Student: How can a nanobody grip a helical surface that mixes greasy side chains with polar and charged ones? The target is a VRR-NUC domain-containing protein: MGEHRITEAELQQRIVQAAGLYGWRVAHFRPARTVQGWRTPMQGDVGVPDLILARDGRVLLAELKSDRGRPTPDQELWLEALGDHGRLWRPADWIKINSELLRRHR

The starting nanobody is: QVQLQESGGGLVEAGGSLRLSCLGSGLTSRLAARGWFRQAPGKEREFVASIFAIDEDTNYADSVKGRFTISRDNAKNTVYLQMSSLKPEDTAVYYCAGTDNWTRSVWGQGTQVTVSS

Predicted complex (target, then binder):
Amino acid sequence: MGEHRITEAELQQRIVQAAGLYGWRVAHFRPARTVQGWRTPMQGDVGVPDLILARDGRVLLAELKSDRGRPTPDQELWLEALGDHGRLWRPADWIKINSELLRRHR
Amino acid sequence: QVQLQESGGGLVEAGGSLRLSCLGSGLTSRLAARGWFRQAPGKEREFVASIFAIDEDTNYADSVKGRFTISRDNAKNTVYLQMSSLKPEDTAVYYCAGTDNWTRSVWGQGTQVTVSS
């Protein structure tokens, strides 16, 4: 049983590694340095989940948080709008995340 | 450029054992996850086992749990699949794969494993 506490950054690494190994396309929106501080280069509604995963017609948009972190109100609105395609993933969810990414034919 | 090459396949009797090796070349030290997949004639490729570099977290398909063990030797840039209690249904071409943090997986050419009854 390989449970140990991992950080949000380590979770992201594992998700990206698992997604790549299991055949998902994966993209991450990264903040960029601006005169106003770190900002994600986008237009539209703020709070979009920062990971996009796609495989065989299936799409997931995932918001990653630490075990104690909470989505912002804008992130919550995004997750609600995405319905079954949205994910709020925390380090404690790793085993379920890995199983979901491995499983084909949803 | 990263390349993976499998070896160790062959013909073995049911109940026997084989050890597959996946040697990496190029910048394979940056492959953070490695795995084994297999494809039998007329079937889709299926997952066998995976290993993550950070804590060597391993995962196995239900069909091989307790019989197969994945491991890695970072000094040799090699990932192994120790197969035991082999069955005819394990007959397949075995592929190793690896991924870095942000690119699609790299695949080897495959090695044939044939288990005779």

Tutor: It must cover the grease without stranding polar groups. All structures and binding outcomes here are computed, not measured. Numbering is sequential along each chain. Labels such as L21 always mean target residues; binder residues go by position.

Student: Any binding penalty from S to D at position 105, which grazes G20 and L21?

Tutor: Yes, a large predicted penalty, with no reliable pose. Carboxylate may be costly to bury beside leucine.

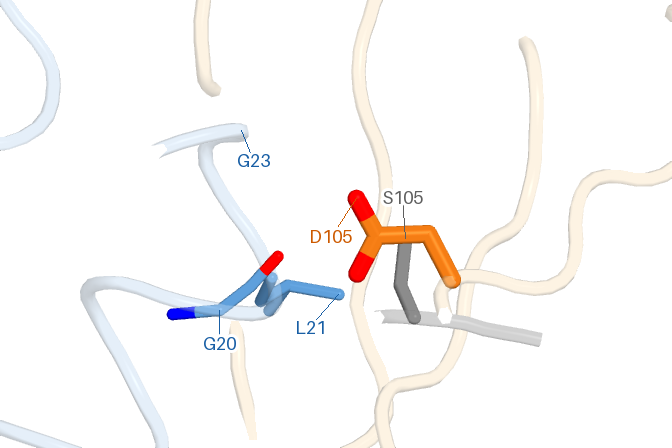
S to D at position 105 (old gray, new orange), with target G20, L21 and G23 in blue. Each close-up shows one of several predicted models, with close polar atoms joined by dashes; the text follows the consensus of the predictions, so the two can differ.

Student: Predict the consequence of A to K at position 33, F to L at 52, I to L at 54 and A to L at 97. The phenylalanine rests against Q17, A18 and W94; the others touch lightly.

Tutor: Probably far weaker engagement. Placement is uncertain, but lost aromatic packing could contribute.

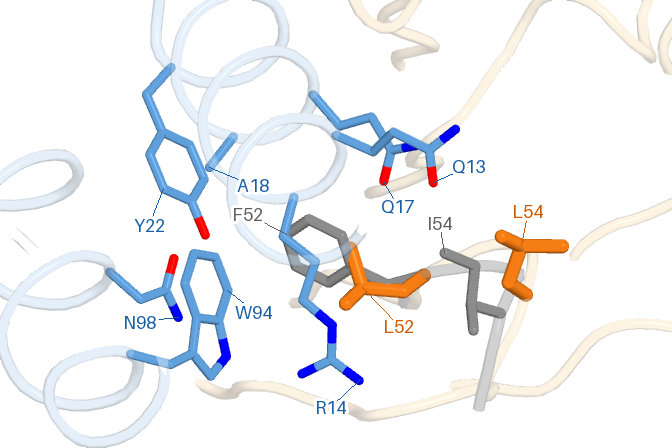
F to L at 52 and I to L at 54, overlaid on the earlier pose, with Q17 and W94.

Student: Are L to R at position 31, A to I at 33, N to R at 101 and S to R at 105 likely to make it stickier? Position 31 lacks steady contact, 33 and 105 graze L21, and 101 hydrogen-bonds to Q17.

Tutor: Yes, likely stickier; this becomes the running best. Isoleucine covers Q17, A18 and L21, arginine 105 lies against L21 and hydrogen-bonds to its backbone, and 31 gains a backbone hydrogen bond with Q17. Together these seem to outweigh lost hydrogen bonds at 101 and 59 and reduced packing at 52.

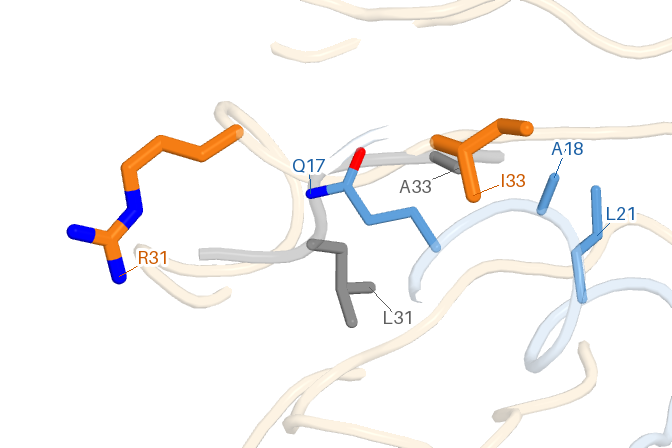
A to I at 33 and L to R at 31, with Q17, A18 and L21.

Student: Any penalty from I to L at position 33, R to L at 34, G to S at 35 and D to P at 57? Positions 34 and 35 brush L21; 57 salt-bridges R14 and hydrogen-bonds to W94.

Tutor: Yes, a heavy one is predicted, without a dependable pose. Proline cannot replace those polar bonds and may distort CDR2.

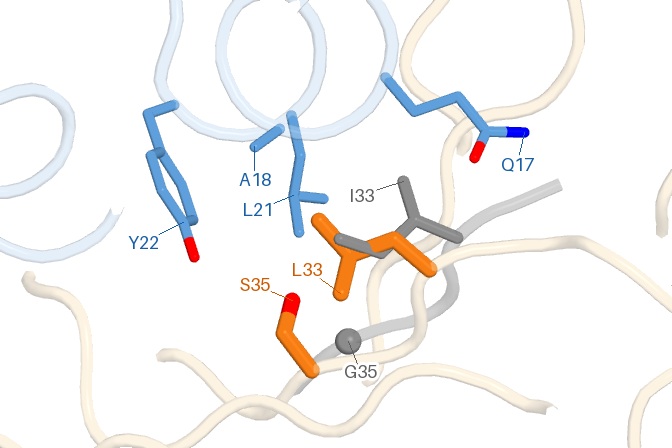
I to L at 33 and G to S at 35, with Q17 and L21.

Student: Predict the effect of G to L at position 35, D to W at 57, G to E at 98 and W to N at 102. Both glycines skim L21; the old tryptophan meets V16 and H28.

Tutor: Probably much weaker engagement. No clear pose emerges; losing that packing and the R14 salt bridge may matter.

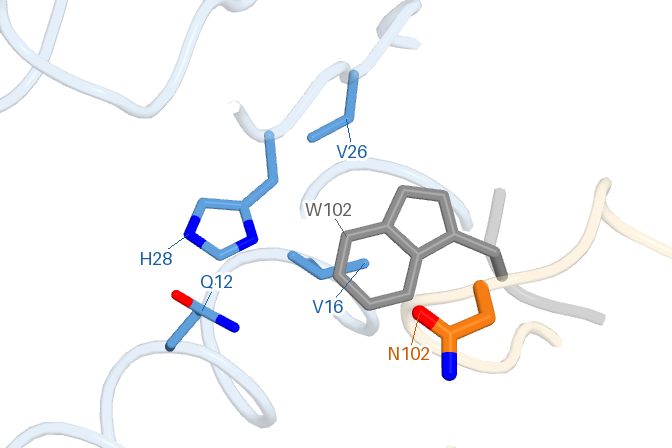
W to N at 102, overlaid on the earlier pose, with V16 and H28.

Student: Is it stickier with S to T at position 50, F to R at 52, D to E at 55 and R to K at 105? Serine hydrogen-bonds to Y22, while 52 and 55 contact R14.

Tutor: No, likely far less sticky, with uncertain placement. Arginine 52 might repel R14.

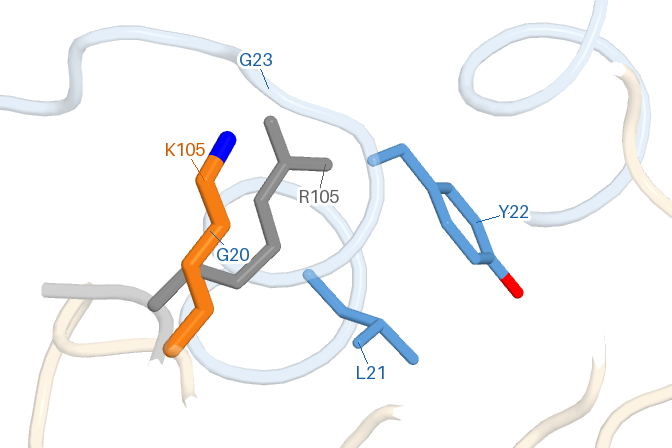
R to K at 105, with L21 and Y22.

Student: Any penalty from I to L at position 33, S to A at 50, D to S at 55 and R to N at 105? Their partners include L21, Y22 and R14.

Tutor: Yes, a severe predicted penalty. The geometry is unresolved, but removing the hydroxyl and both charges plausibly sacrifices polar bonds.

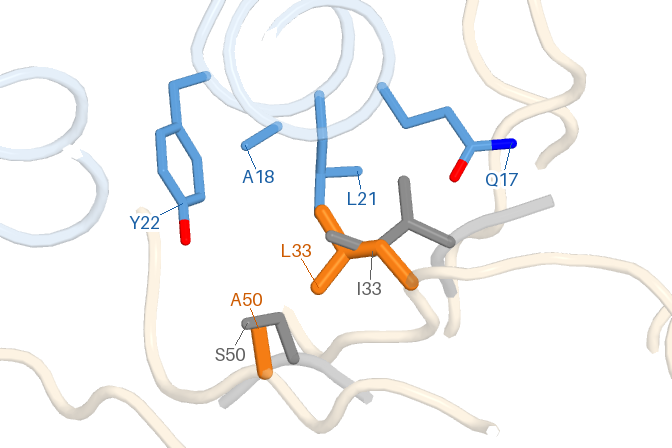
I to L at 33 and S to A at 50, with L21 and Y22.

Student: Predict engagement after A to S at position 32, I to Y at 33, G to I at 35 and T to F at 99. Alanine grazes Q17; threonine sits against G20 and L21.

Tutor: Probably far weaker, with no trustworthy pose. The added bulk may crowd L21.

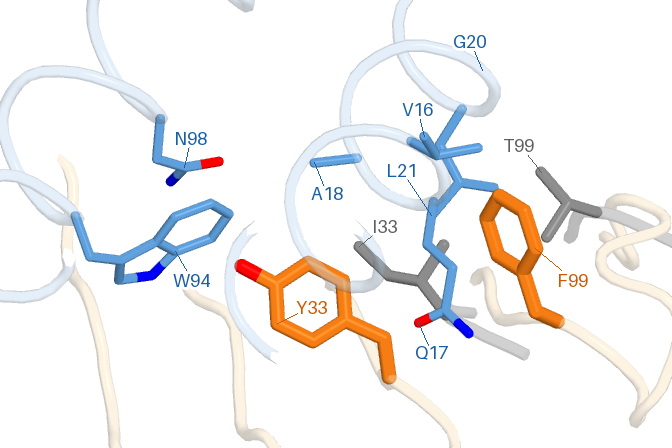
I to Y at 33 and T to F at 99, with Q17, G20 and L21.

Student: Is it stickier with R to L at position 31, G to V at 35, A to L at 97 and T to D at 99? The first bonds with Q17; the rest border L21.

Tutor: No, likely much less sticky. Contacts cannot be assigned, though bulk and charge around L21 are suspects.

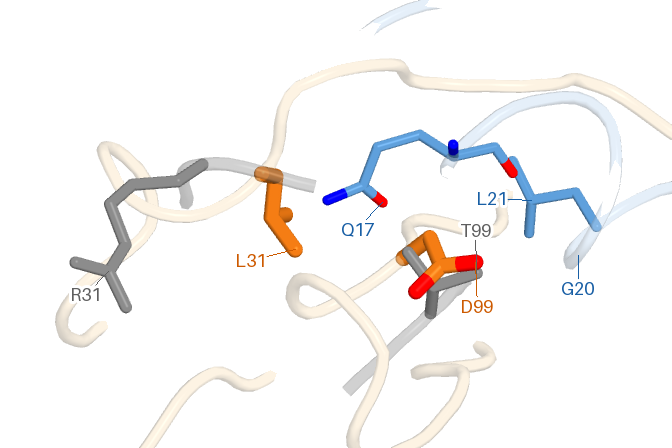
T to D at 99 and R to L at 31, with Q17, G20 and L21.

Student: Any penalty from R to S at position 34, D to R at 57, A to Y at 97 and R to W at 105? Aspartate pairs with R14; the others touch L21.

Tutor: Yes, a large one is expected, and no pose is convincing. Reversing the charge facing R14 could contribute.

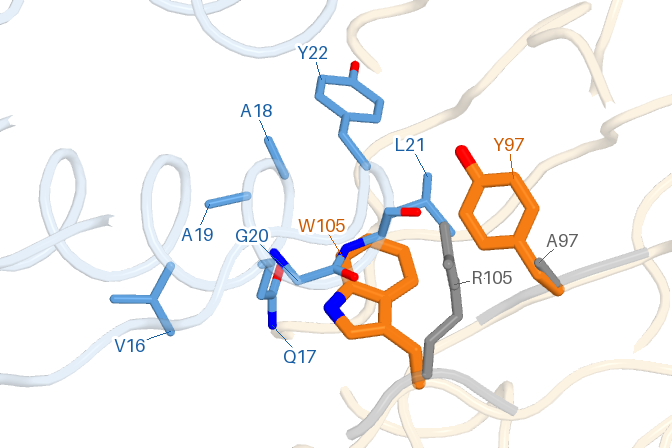
R to W at 105 and A to Y at 97, overlaid on the earlier pose, with G20 and L21.

Student: Predict the consequence of T to V at position 99, against G20 and L21.

Tutor: Probably stronger engagement, making this the running best. Valine keeps both contacts, although 31 loses its Q17 bond. Replacing hydroxyl with methyl preserves shape and presumably suits this nonpolar patch.

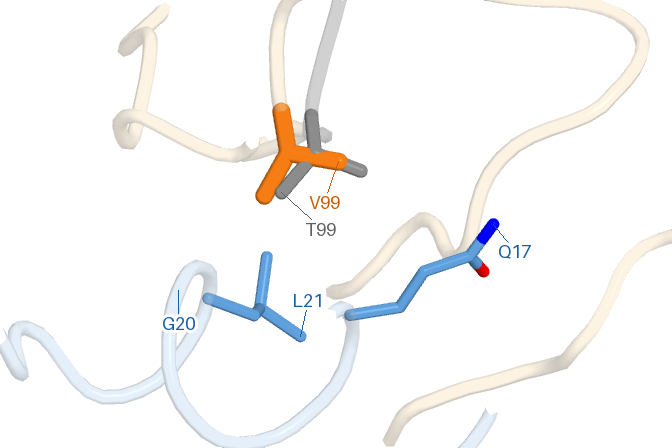
T to V at 99, with G20 and L21.

Student: Is it stickier with I to T at position 33, F to K at 52, D to E at 57 and R to S at 105? Positions 33 and 105 hold L21; 52 and 57 meet R14.

Tutor: No, likely far less sticky, without a credible pose. Smaller, polar replacements may uncover L21.

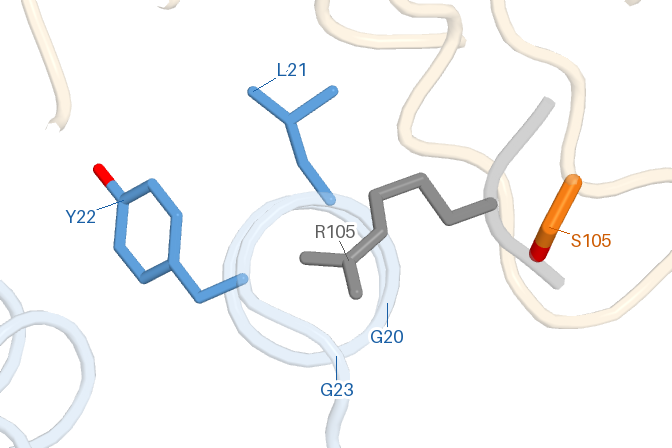
R to S at 105, overlaid on the earlier pose, with L21 and Y22.

Student: Any penalty from A to N at position 32, I to S at 33, F to W at 52 and R to H at 105? Their partners include Q17, L21 and W94.

Tutor: Yes, a steep predicted penalty. Placement is unclear; serine probably cannot replace isoleucine's packing.

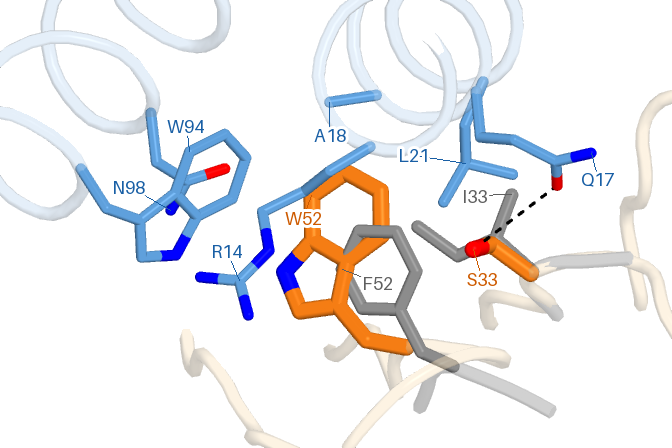
F to W at 52 and I to S at 33, with R14, L21 and W94.

Student: Predict engagement after S to V at position 29, S to R at 50, I to V at 54 and T to Y at 103. Position 29 lacks steady contact, 50 now grazes L21 and Y22, 54 brushes Q13, and 103 meets V16.

Tutor: Probably stronger; this mutant becomes the running best. Arginine lies along L21 and Y22 and hydrogen-bonds to Y22 and N98. Tyrosine keeps V16, neither valine makes steady contact, and 57 loses its salt bridge. Arginine's reach may explain the gain, but no mutant isolates it.

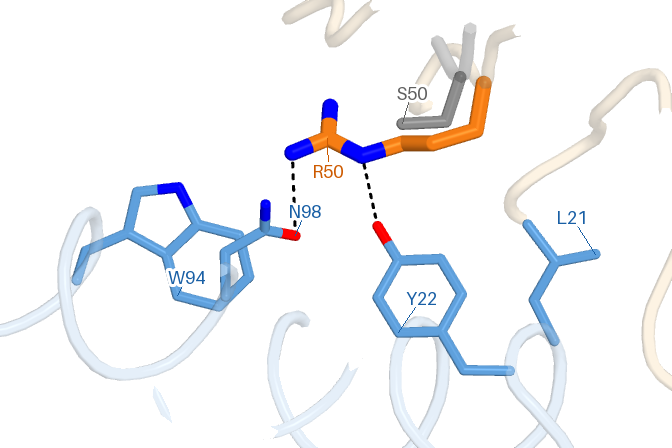
S to R at 50, with L21, Y22 and N98.

Student: Is R to M at position 34, which skims L21, likely to make it stickier?

Tutor: No, likely less sticky. Methionine also skims L21, but 33 loses its backbone bond with Q17, suggesting that arginine supports the loop's shape.

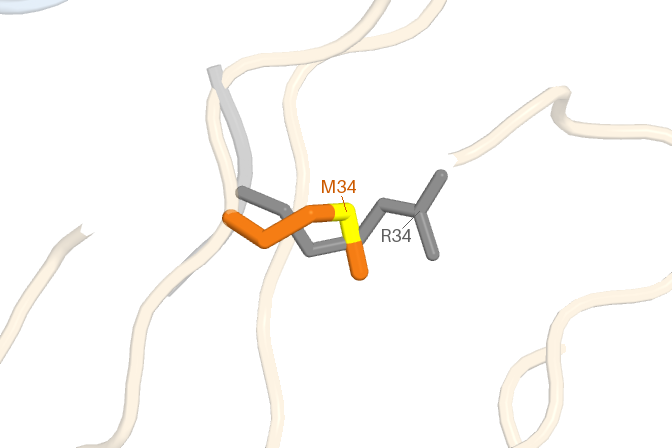
R to M at 34, with no target residue close enough to draw.

Student: Any penalty from G to Q at position 35, R to K at 50, D to Y at 57 and Y to H at 103? Their respective partners include L21, Y22, R14 and V16.

Tutor: Yes, a large predicted one, with no settled pose. Lysine may miss arginine's hydrogen bonds, and glutamine may crowd L21.

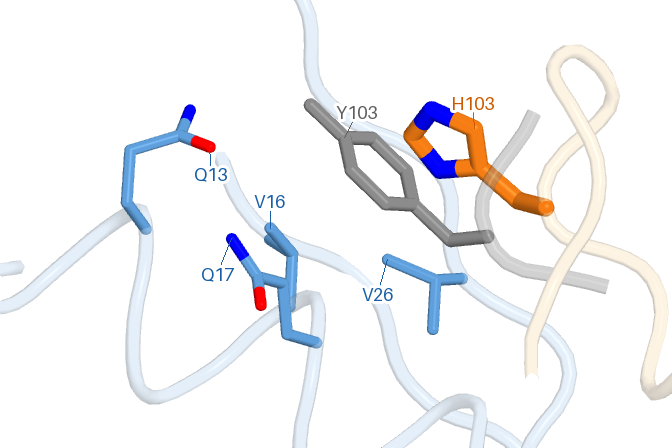
Y to H at 103, overlaid on the earlier pose, with V16 and V26.

Student: Predict the consequence of A to Q at position 32, which grazes Q17.

Tutor: Probably no real change in engagement, so alanine stays. Glutamine rests against Q17, but the extra contact apparently adds little.

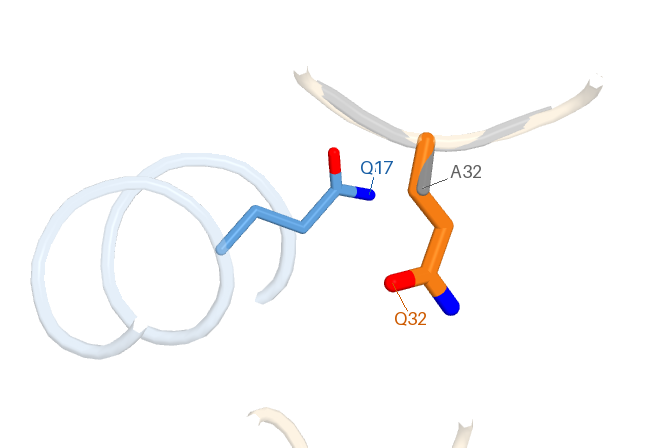
A to Q at 32, with Q17.

Student: Is it stickier with I to Y at position 33, which covers Q17, A18 and L21?

Tutor: No, likely far less sticky. Tyrosine keeps Q17 and reaches R14 but leaves A18 and L21. That lost nonpolar fit seems decisive, even though 57 regains bonds to R14 and W94.

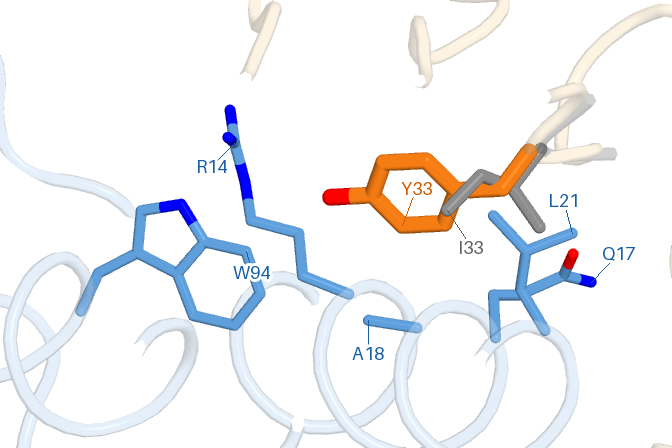
I to Y at 33, with R14, Q17, A18 and L21.

Student: Which design is best overall?

Tutor: The mutant that introduces arginine 50, carrying the earlier accepted mutations. It has a confidently modelled interface and is predicted to bind far better than the start: QVQLQESGGGLVEAGGSLRLSCLGSGLTVRRAIRGWFRQAPGKEREFVARIFAVDEDTNYADSVKGRFTISRDNAKNTVYLQMSSLKPEDTAVYYCAGVDRWYRRVWGQGTQVTVSS

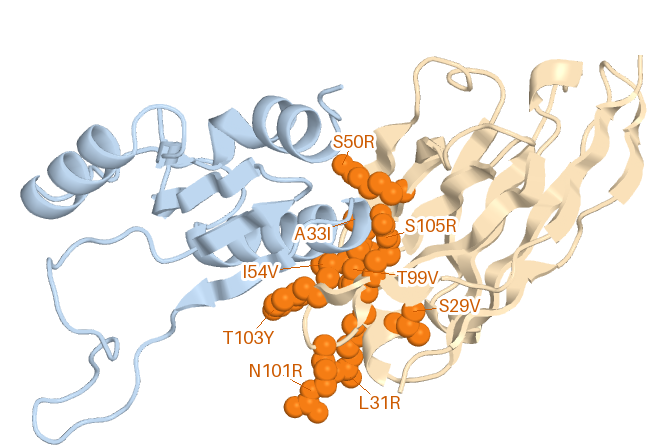
The final complex, target pale blue and binder pale orange, with side chains changed from the start as orange spheres.

Student: What does this target want?

Tutor: The predictions favor surrounding L21 with isoleucine 33, valine 99 and phenylalanine 37, plus arginines 50 and 105, which combine packing with hydrogen bonds. Aromatics at 47, 52 and 103 cover Y22, W94 and V16, while aspartate 55 pairs with R14. They disfavor tyrosine at 33 and methionine at 34. Acidic groups beside L21 and added bulk at 35 or 97 also look risky, though those two positions only change alongside others.